Mutating an antibody Fv against a cupin domain protein

The target is the Cupin 2 conserved barrel domain-containing protein of Dictyobacter alpinus.

Target sequence: MVEELKASDQSEAQLPHYMTLSDALALAQFEDTKPHVQLISEKDDVRVVLFSFKAGQRLRDHHTSHCIIVQSVQGDLVFSTSDCTARLRPGMVLQLDAHVVHGVVAQTDAIMLLMML

Starting Fv, numbered sequentially along each chain: VH: EVQLQQSGPELVKPGASVKISCKASGYDLDVLIIHWVKQSHGKSLEWVGYTISNTGKKGYNQKFKSKATLTLDNSSRTAYMELRSLTSEDSAVYYCVRDIFLTPGYPFAYWGQGTTLTVSS VL: DIKMTQSPSSMYASLGERVTITCKASQGIRNRLSWFQQKPGKSPKTLIYRASNLADGVPSRFSGSGSGQDYSLTISSLEYEDMGIYYCLQYDSKPYTFGAGTKLELK

The predicted pose of the binder on its target:
Amino acid sequence: MVEELKASDQSEAQLPHYMTLSDALALAQFEDTKPHVQLISEKDDVRVVLFSFKAGQRLRDHHTSHCIIVQSVQGDLVFSTSDCTARLRPGMVLQLDAHVVHGVVAQTDAIMLLMML
Amino acid sequence: EVQLQQSGPELVKPGASVKISCKASGYDLDVLIIHWVKQSHGKSLEWVGYTISNTGKKGYNQKFKSKATLTLDNSSRTAYMELRSLTSEDSAVYYCVRDIFLTPGYPFAYWGQGTTLTVSS
Amino acid sequence: DIKMTQSPSSMYASLGERVTITCKASQGIRNRLSWFQQKPGKSPKTLIYRASNLADGVPSRFSGSGSGQDYSLTISSLEYEDMGIYYCLQYDSKPYTFGAGTKLELK
């Protein structure tokens, strides 16, 4: 069984089938009017999502069916739920239960990972 | 409300090519994962392949790799399937199908209305 | 390719009856299985994903069960609107493959 590697059509990496490797900083792309959102890895119902924000951009309130882990790779963000706000700086790790409605606002240009488990 | 709108029915001659479109509507946050499925009259459904927005990633059922080209235009949120060198065996209803991005492990959640392709001499 | 063997190929059942349709995979598929309903002239509609999770808007009389190679779709009390063709799909390994379908008709 051959697993399809995640790559652009001209830069496919040769990695073992049990492994994927992504450079979040190199993949980051910014848009003027909204955050850029990309799925950078998916395996066995786990999704790793990369968000790239210009300062002031936000993700509207939403939820997922899975527990999520959120981490700032670069820059500062504010993460909010109906009851709570939290600042998310690089190195901080936030875990949220499934089905909890949340939103995010970038305080600076920011690069954020969100992993759906 | 999530919807997939496919282009209309096609009547084409053998040897020609056709490009079927599938436009997704809905929440802008969402990453599009679009699969294509062929349904031949009197036969079970066959998976053709998939595309993912923003990465250019795609994959094919080997049976269709020489027949179909799958693309996705991120800005218009429209997926395309081009079928080439058409024969009567390509006559079928073709569906685009969308995963729920925010619910991993849930492919094939929303189906387009189908595009009927008739290849006739 | 993983072969999905769906049984029965067709059946008749009465309103209120408990109906069970099965799919057997040629290898274990780790519950990566969906069930669809297709009515004449319509697109398939997703009923169940990941073997046992009910899709939004699907009546609770539908349920899915199974593991490994063996999976079932059950309608606890058949309604008139449940007539149609039912398909299973495995999505554990590519190419993804469908069962041949089960036509369900009311007596």

Every structure and binding call here comes from prediction rather than measurement.

Might the heavy Gly105Asn/light Arg50His mutant be expected to bind more poorly than the starting design? Yes, far poorer binding is expected. Heavy Gly105, in CDR-H3, only grazes target Asp45, while light Arg50, in CDR-L2, forms a salt bridge with it. The mutant cannot be placed reliably on the target. Histidine is shorter than arginine and usually uncharged, and asparagine may crowd the loop, so either could be responsible. The starting design remains the incumbent.

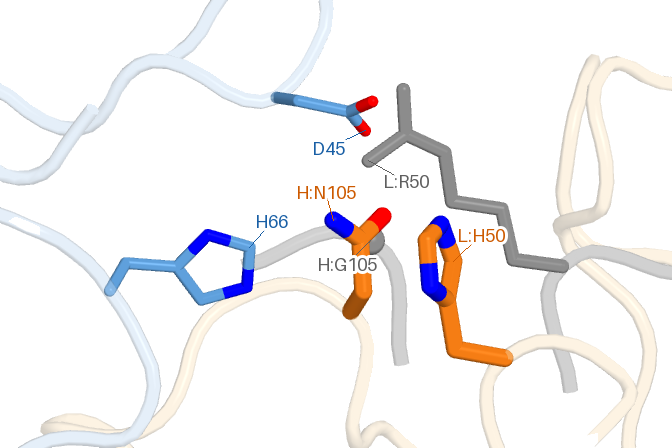
Heavy Gly105Asn/light Arg50His near target Asp45 and His66, with old side chains gray, new ones orange and target residues blue. Throughout, dashed lines are the polar contacts of just the one model drawn; the description keeps to bonds found in a majority of the models.

Would you call heavy Leu102Asp a gain or a loss for binding? A predicted gain. Leu102, in CDR-H3, holds target Ser65 through a hydrogen bond between backbones. Aspartate keeps a backbone bond to Ser65 and also rests against target Thr64, while heavy Leu29 and Val31 pick up target Lys34 and Leu39, respectively. A short polar side chain plausibly suits this polar target loop better than leucine. This mutant becomes the incumbent.

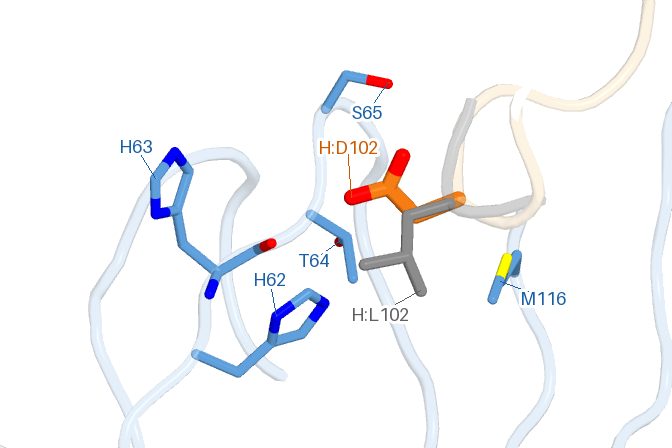
Heavy Leu102Asp beside target His62, His63, Thr64, Ser65 and Met116.

Is heavy Thr103Asp/light Tyr91Arg worth making? Not for binding, where little change is expected. In CDR-H3, aspartate preserves threonine's hydrogen bond to target Ser65 and adds one to His66. Light position 91 makes no lasting contact either way. Elsewhere, heavy Ile33 meets target Leu39, but light Arg32 loses a salt bridge to target Asp44. Gains and losses may cancel, and the incumbent stays.

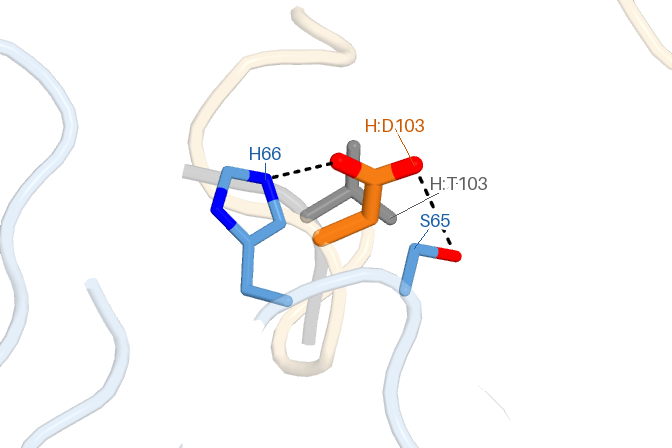
Heavy Thr103Asp with target Ser65 and His66.

What does heavy Phe101Gln/Asp102Leu do to the strength of the complex? It is predicted to weaken it greatly. Phe101, in CDR-H3, lies against Val49 and Met116 on the target's strands, and Asp102 touches target Thr64 and Ser65. No trustworthy binding arrangement emerges for the mutant. Since the starting design docks with Leu102, the likelier cause is polar glutamine replacing a ring on a hydrophobic surface. Both mutations are dropped.

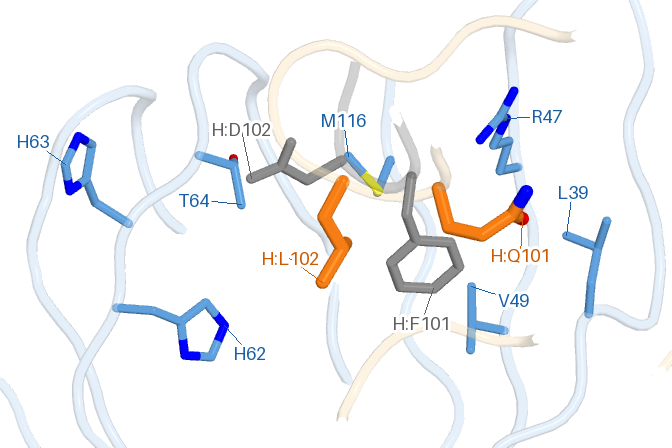
Heavy Phe101Gln/Asp102Leu among target Leu39, Arg47, Val49, His62, Thr64 and Met116.

Should heavy Asp28Glu/Pro104Asp be expected to bind more poorly? Yes, much more poorly. Asp28, in CDR-H1, pairs with target Lys34, and Pro104, in CDR-H3, nestles among target Asp45, Arg47, His66 and Met116. The mutant's position on the target is uncertain. Glutamate preserves the charge at 28, whereas aspartate at 104 removes a rigid ring and brings negative charge near target Asp45. That makes the latter more suspect, though unproven. The incumbent holds.

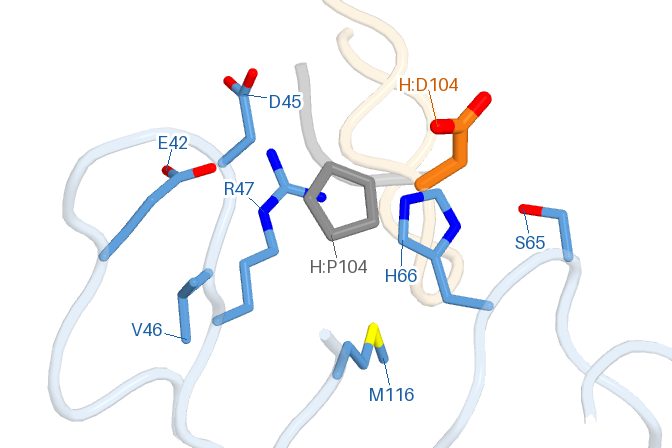
Heavy Pro104Asp laid onto the incumbent's pose, near target Asp45, Arg47, His66 and Met116.

Is heavy Gly56Pro/Ile100Ser a gain or a loss for binding? A gain, by prediction. Position 56, in CDR-H2, has no persistent target contact before or after. In CDR-H3, Ser100 only brushes target Arg47, giving up the backbone hydrogen bond of Ile100, while heavy Thr103 settles against target Ser65. These contacts hardly explain the result, though proline might stiffen its loop. Both mutations pass into the new incumbent.

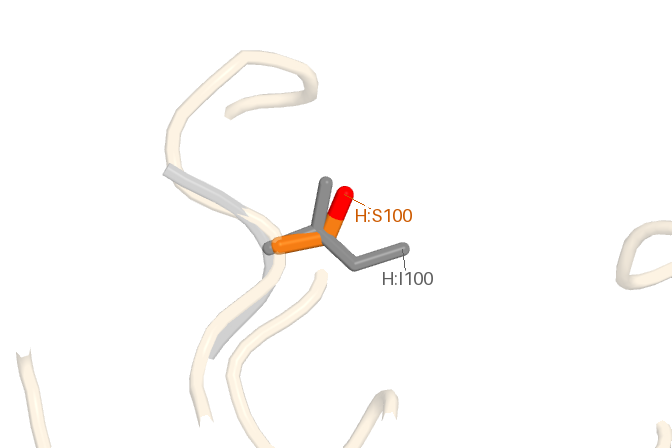
Heavy Ile100Ser, with no target residue close enough to be drawn.

Is heavy Phe101Val worth a try? Probably not, as binding is predicted to fall. Valine keeps the backbone hydrogen bond to target Arg47 but loses the ring's contacts with target Leu39, Arg47, Val49 and Met116. CDR-H1 contacts also shift, with heavy Leu29 leaving target Lys34 and Leu59 for His62. Valine is hydrophobic but appears too short to cover the patch, and Phe101 stays.

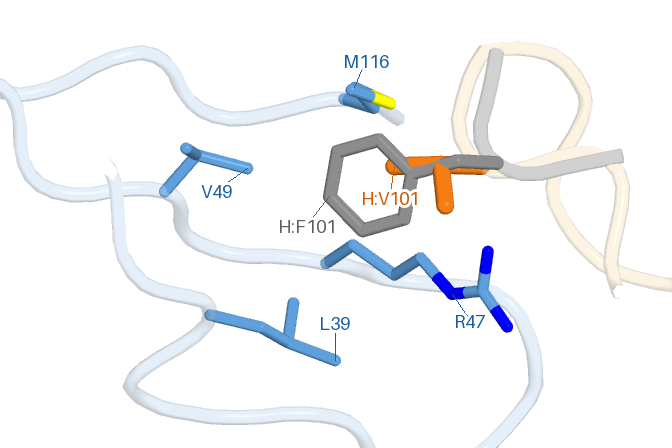
Heavy Phe101Val facing target Leu39, Arg47, Val49 and Met116.

How does heavy Ile52Val/Asp99Trp affect the strength of the complex? It should weaken it sharply, according to the prediction. Ile52, in CDR-H2, has no regular target partner, but Asp99, in CDR-H3, forms a salt bridge with target Arg47. The mutant finds no convincing fit. Trading that carboxylate for a bulky neutral ring seems more disruptive than trimming isoleucine, although neither is tested alone. The incumbent is unchanged.

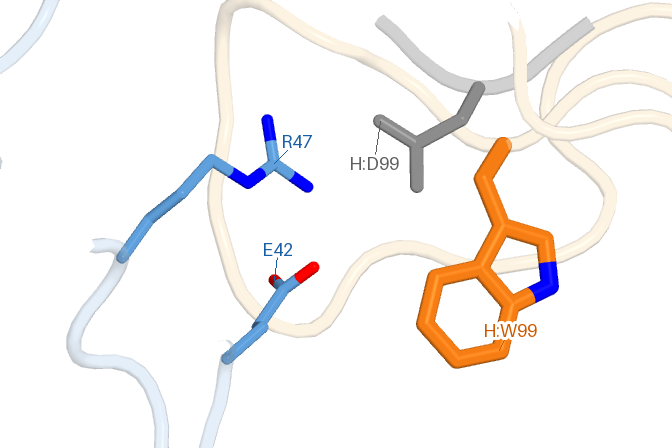
Heavy Asp99Trp near target Glu42 and Arg47.

Might heavy Leu29Phe be expected to bind more poorly? No, predicted binding is similar. Leu29, in CDR-H1, leans on target Lys34 and Leu59. Phenylalanine keeps Leu59 and exchanges Lys34 for Pro35 and Arg60. The site seems to accept a larger hydrophobic group without rewarding it, so the incumbent keeps leucine.

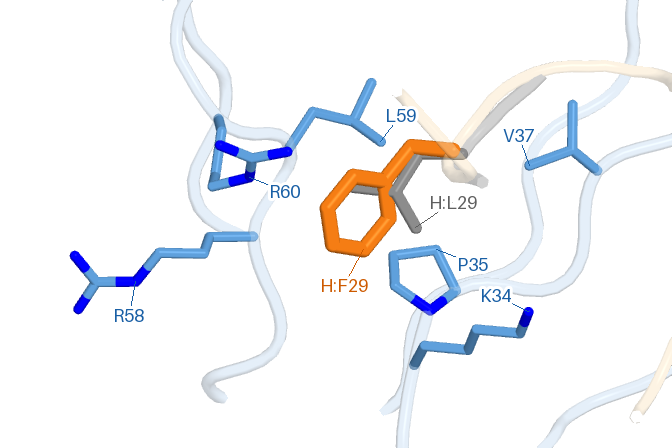
Heavy Leu29Phe among target Lys34, Pro35, Leu59 and Arg60.

Would you judge heavy Ile33Ser/Phe101Trp a gain or a loss? A predicted loss of binding. Position 33, in CDR-H1, is marginal to the interface with either residue. Tryptophan retains target Arg47, Val49 and Met116 and reaches Val37 in place of Leu39. Heavy Gly105 gains a backbone bond to target Glu42, but heavy Asp99 loses its salt bridge to target Arg47 and heavy Asp102 leaves target Thr64. The larger ring may displace its neighbors, though serine could contribute. Neither is kept.

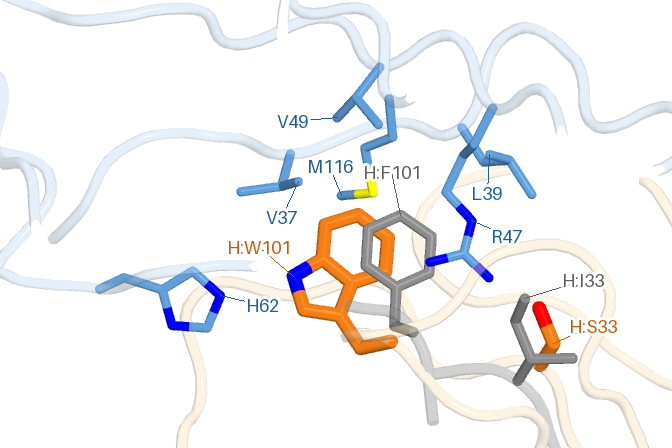
Heavy Ile33Ser/Phe101Trp with target Val37, Leu39, Arg47, Val49, His62 and Met116.

Is there anything to gain from heavy Tyr27Phe/Ser100Asp? Not in binding, which is expected to stay about level. Without its hydroxyl, position 27 in CDR-H1 loses a hydrogen bond to target His62 and only skims that residue and Leu59. Asp100 restores the backbone bond to target Arg47, while light Arg50 loses its salt bridge to target Asp45. These shifts may offset each other, and the incumbent remains.

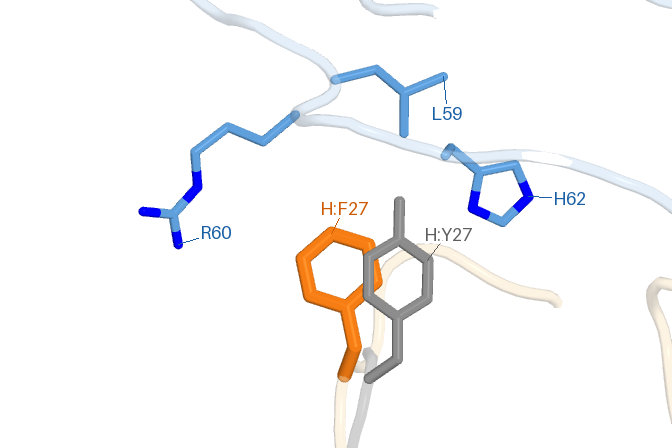
Heavy Tyr27Phe near target Leu59, Arg60 and His62.

What does heavy Leu29Tyr/Phe101Ile do to the complex? It weakens it greatly in the prediction. Tyr29 reaches target Phe51, Leu59, His62, Thr64, Leu114 and Met116 and hydrogen bonds to target His102. Ile101, like valine before it, keeps only the backbone bond to target Arg47. Heavy Val31 also loses target Leu39, and heavy Asp102 its hydrogen bond to target His62. Tyrosine's broad contacts apparently cannot replace the ring at 101, and may themselves disturb the fit. Both mutations are discarded.

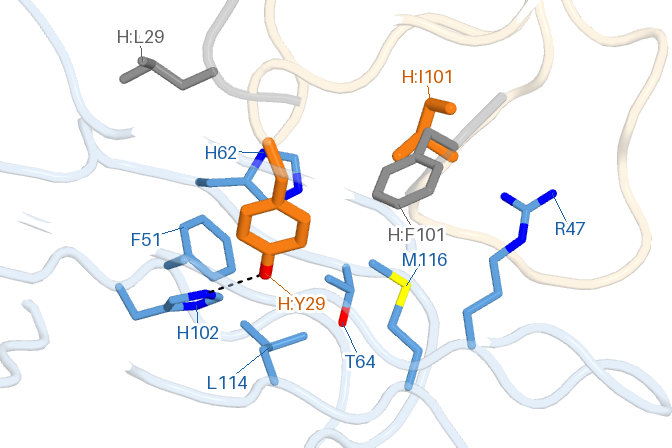
Heavy Leu29Tyr/Phe101Ile among target Arg47, Phe51, His62, Thr64, His102, Leu114 and Met116.

Would poorer binding be expected from heavy Pro104Phe/light Arg50Gly? Yes, far poorer binding is predicted. The mutant gives no dependable docking. Phenylalanine may be too large for proline's niche among target Asp45, Arg47, His66 and Met116, and glycine removes the light Arg50 salt bridge to target Asp45. Their effects cannot be separated here, and the incumbent stands.

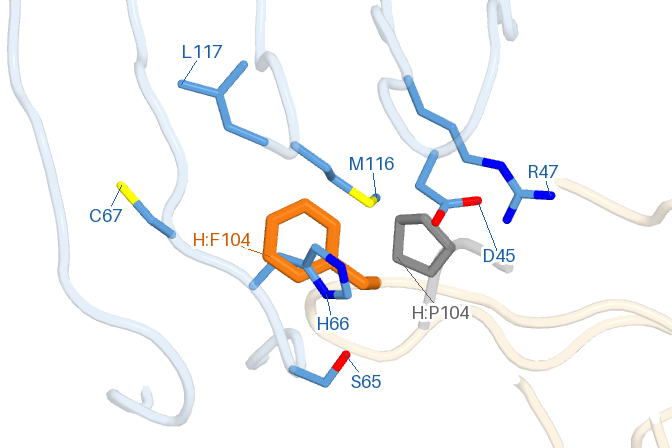
Heavy Pro104Phe laid onto the incumbent's pose, beside target Asp45, Arg47, His66 and Met116.

Does heavy Pro104Phe/light Arg30Lys come out as a gain or a loss? A large predicted loss, again without a credible placement on the target. Light Arg30, in CDR-L1, pairs with target Asp44, and lysine keeps the charge needed for that. A similar result with a milder companion mutation points toward phenylalanine at heavy 104. Neither mutation goes forward.

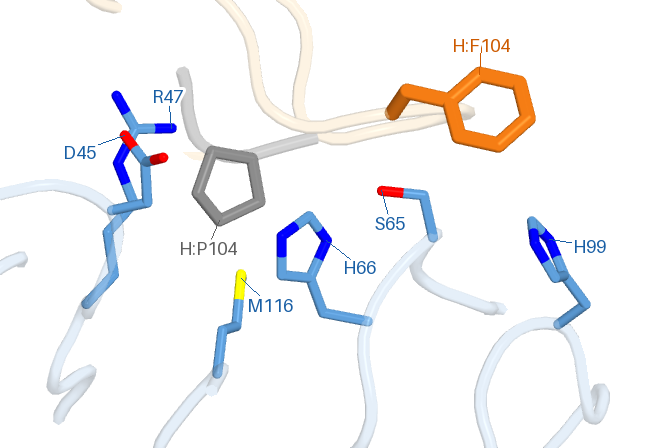
Heavy Pro104Phe laid onto the incumbent's pose, near target Asp45, Arg47, Ser65, His66 and Met116.

Is heavy Leu29Met/Thr103Asp worth making? Probably, yes, since a gain in binding is predicted. Flexible Met29 lies along target Pro35, Leu59 and Arg60, and Asp103 keeps threonine's hydrogen bond and close contact with target Ser65. Yet light Arg32 and Arg50 lose salt bridges to target Asp44 and Asp45, respectively, and heavy Arg77 comes near the like-charged target Lys34. The contacts offer no clear explanation, and neither mutation can take sole credit. This mutant becomes the incumbent.

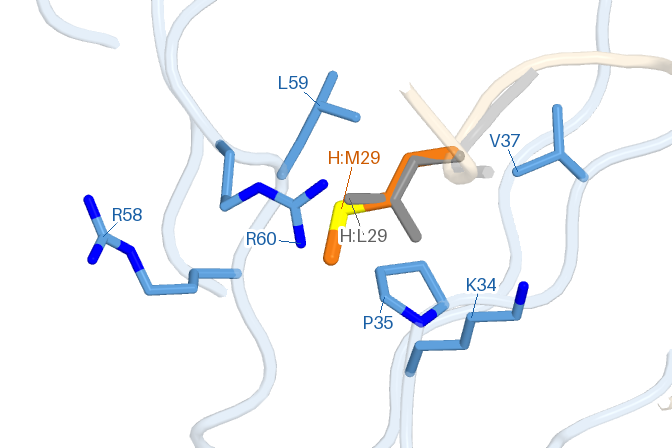
Heavy Leu29Met among target Lys34, Pro35, Leu59 and Arg60.

What does heavy Pro104Gly do to the strength of the complex? It is predicted to weaken it severely, leaving no well-defined binding arrangement. Glycine removes the ring that sits against target Asp45, Arg47, His66 and Met116, and it frees the backbone. Made alone, this mutation shows that the position matters. Since aspartate and phenylalanine also appear only in much poorer mutants, proline probably supplies both a compact fit and the right loop shape. The incumbent stays.

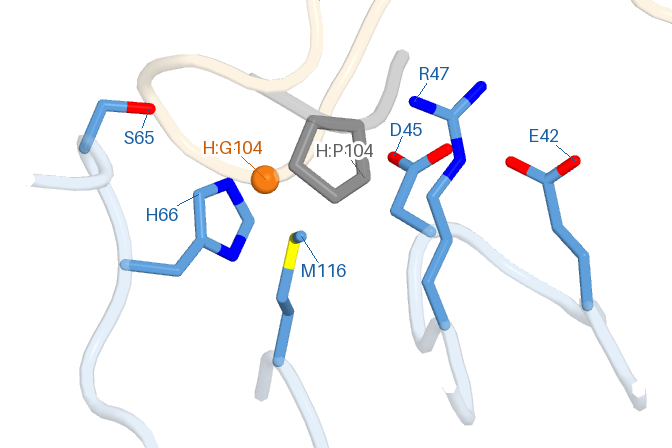
Heavy Pro104Gly laid onto the incumbent's pose, near target Asp45, Arg47, His66 and Met116.

The best design overall carries heavy Leu29Met/Gly56Pro/Ile100Ser/Leu102Asp/Thr103Asp with an unchanged light chain. It is predicted to bind far better than the starting design, through a confidently modelled interface.

Final sequence: VH: EVQLQQSGPELVKPGASVKISCKASGYDMDVLIIHWVKQSHGKSLEWVGYTISNTPKKGYNQKFKSKATLTLDNSSRTAYMELRSLTSEDSAVYYCVRDSFDDPGYPFAYWGQGTTLTVSS VL: DIKMTQSPSSMYASLGERVTITCKASQGIRNRLSWFQQKPGKSPKTLIYRASNLADGVPSRFSGSGSGQDYSLTISSLEYEDMGIYYCLQYDSKPYTFGAGTKLELK

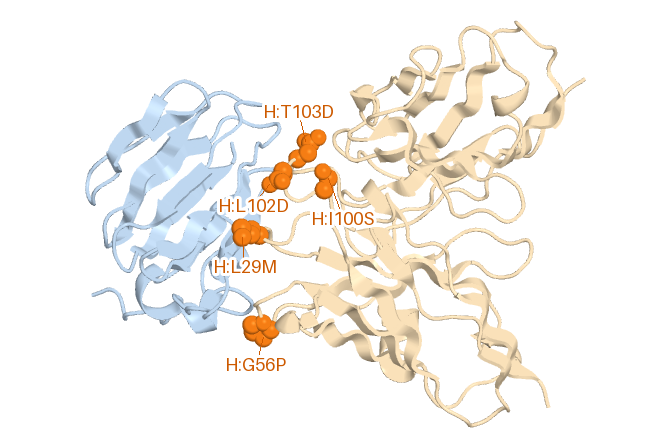
The whole final complex, with the target pale blue, the binder pale orange and side chains that differ from the start as orange spheres.

The predictions favor an interface centered on CDR-H3, with phenylalanine at heavy 101 covering target Leu39, Arg47, Val49 and Met116, and proline at heavy 104. Heavy 99 is best left as an aspartate paired with target Arg47. The target loop from His62 to Ser65 suits short polar side chains, with aspartate favored at heavy 102 and accepted at 103.

Around this core, heavy 29 takes a hydrophobic residue against target Leu59, heavy Val31 and Asn54 contact the target strand from His36 to Leu39, and heavy Asp28 pairs with target Lys34 and Arg60. Light Arg30 and Arg32 complement target Asp44 and Asp45, although some light-chain salt bridges come and go without a predicted penalty.

The predictions argue against smaller or polar residues at heavy 101 and against replacing heavy Pro104. On evidence from paired mutations only, they also discourage tryptophan at heavy 99 or 101. Extra contacts elsewhere do not appear to make up for disturbing this core.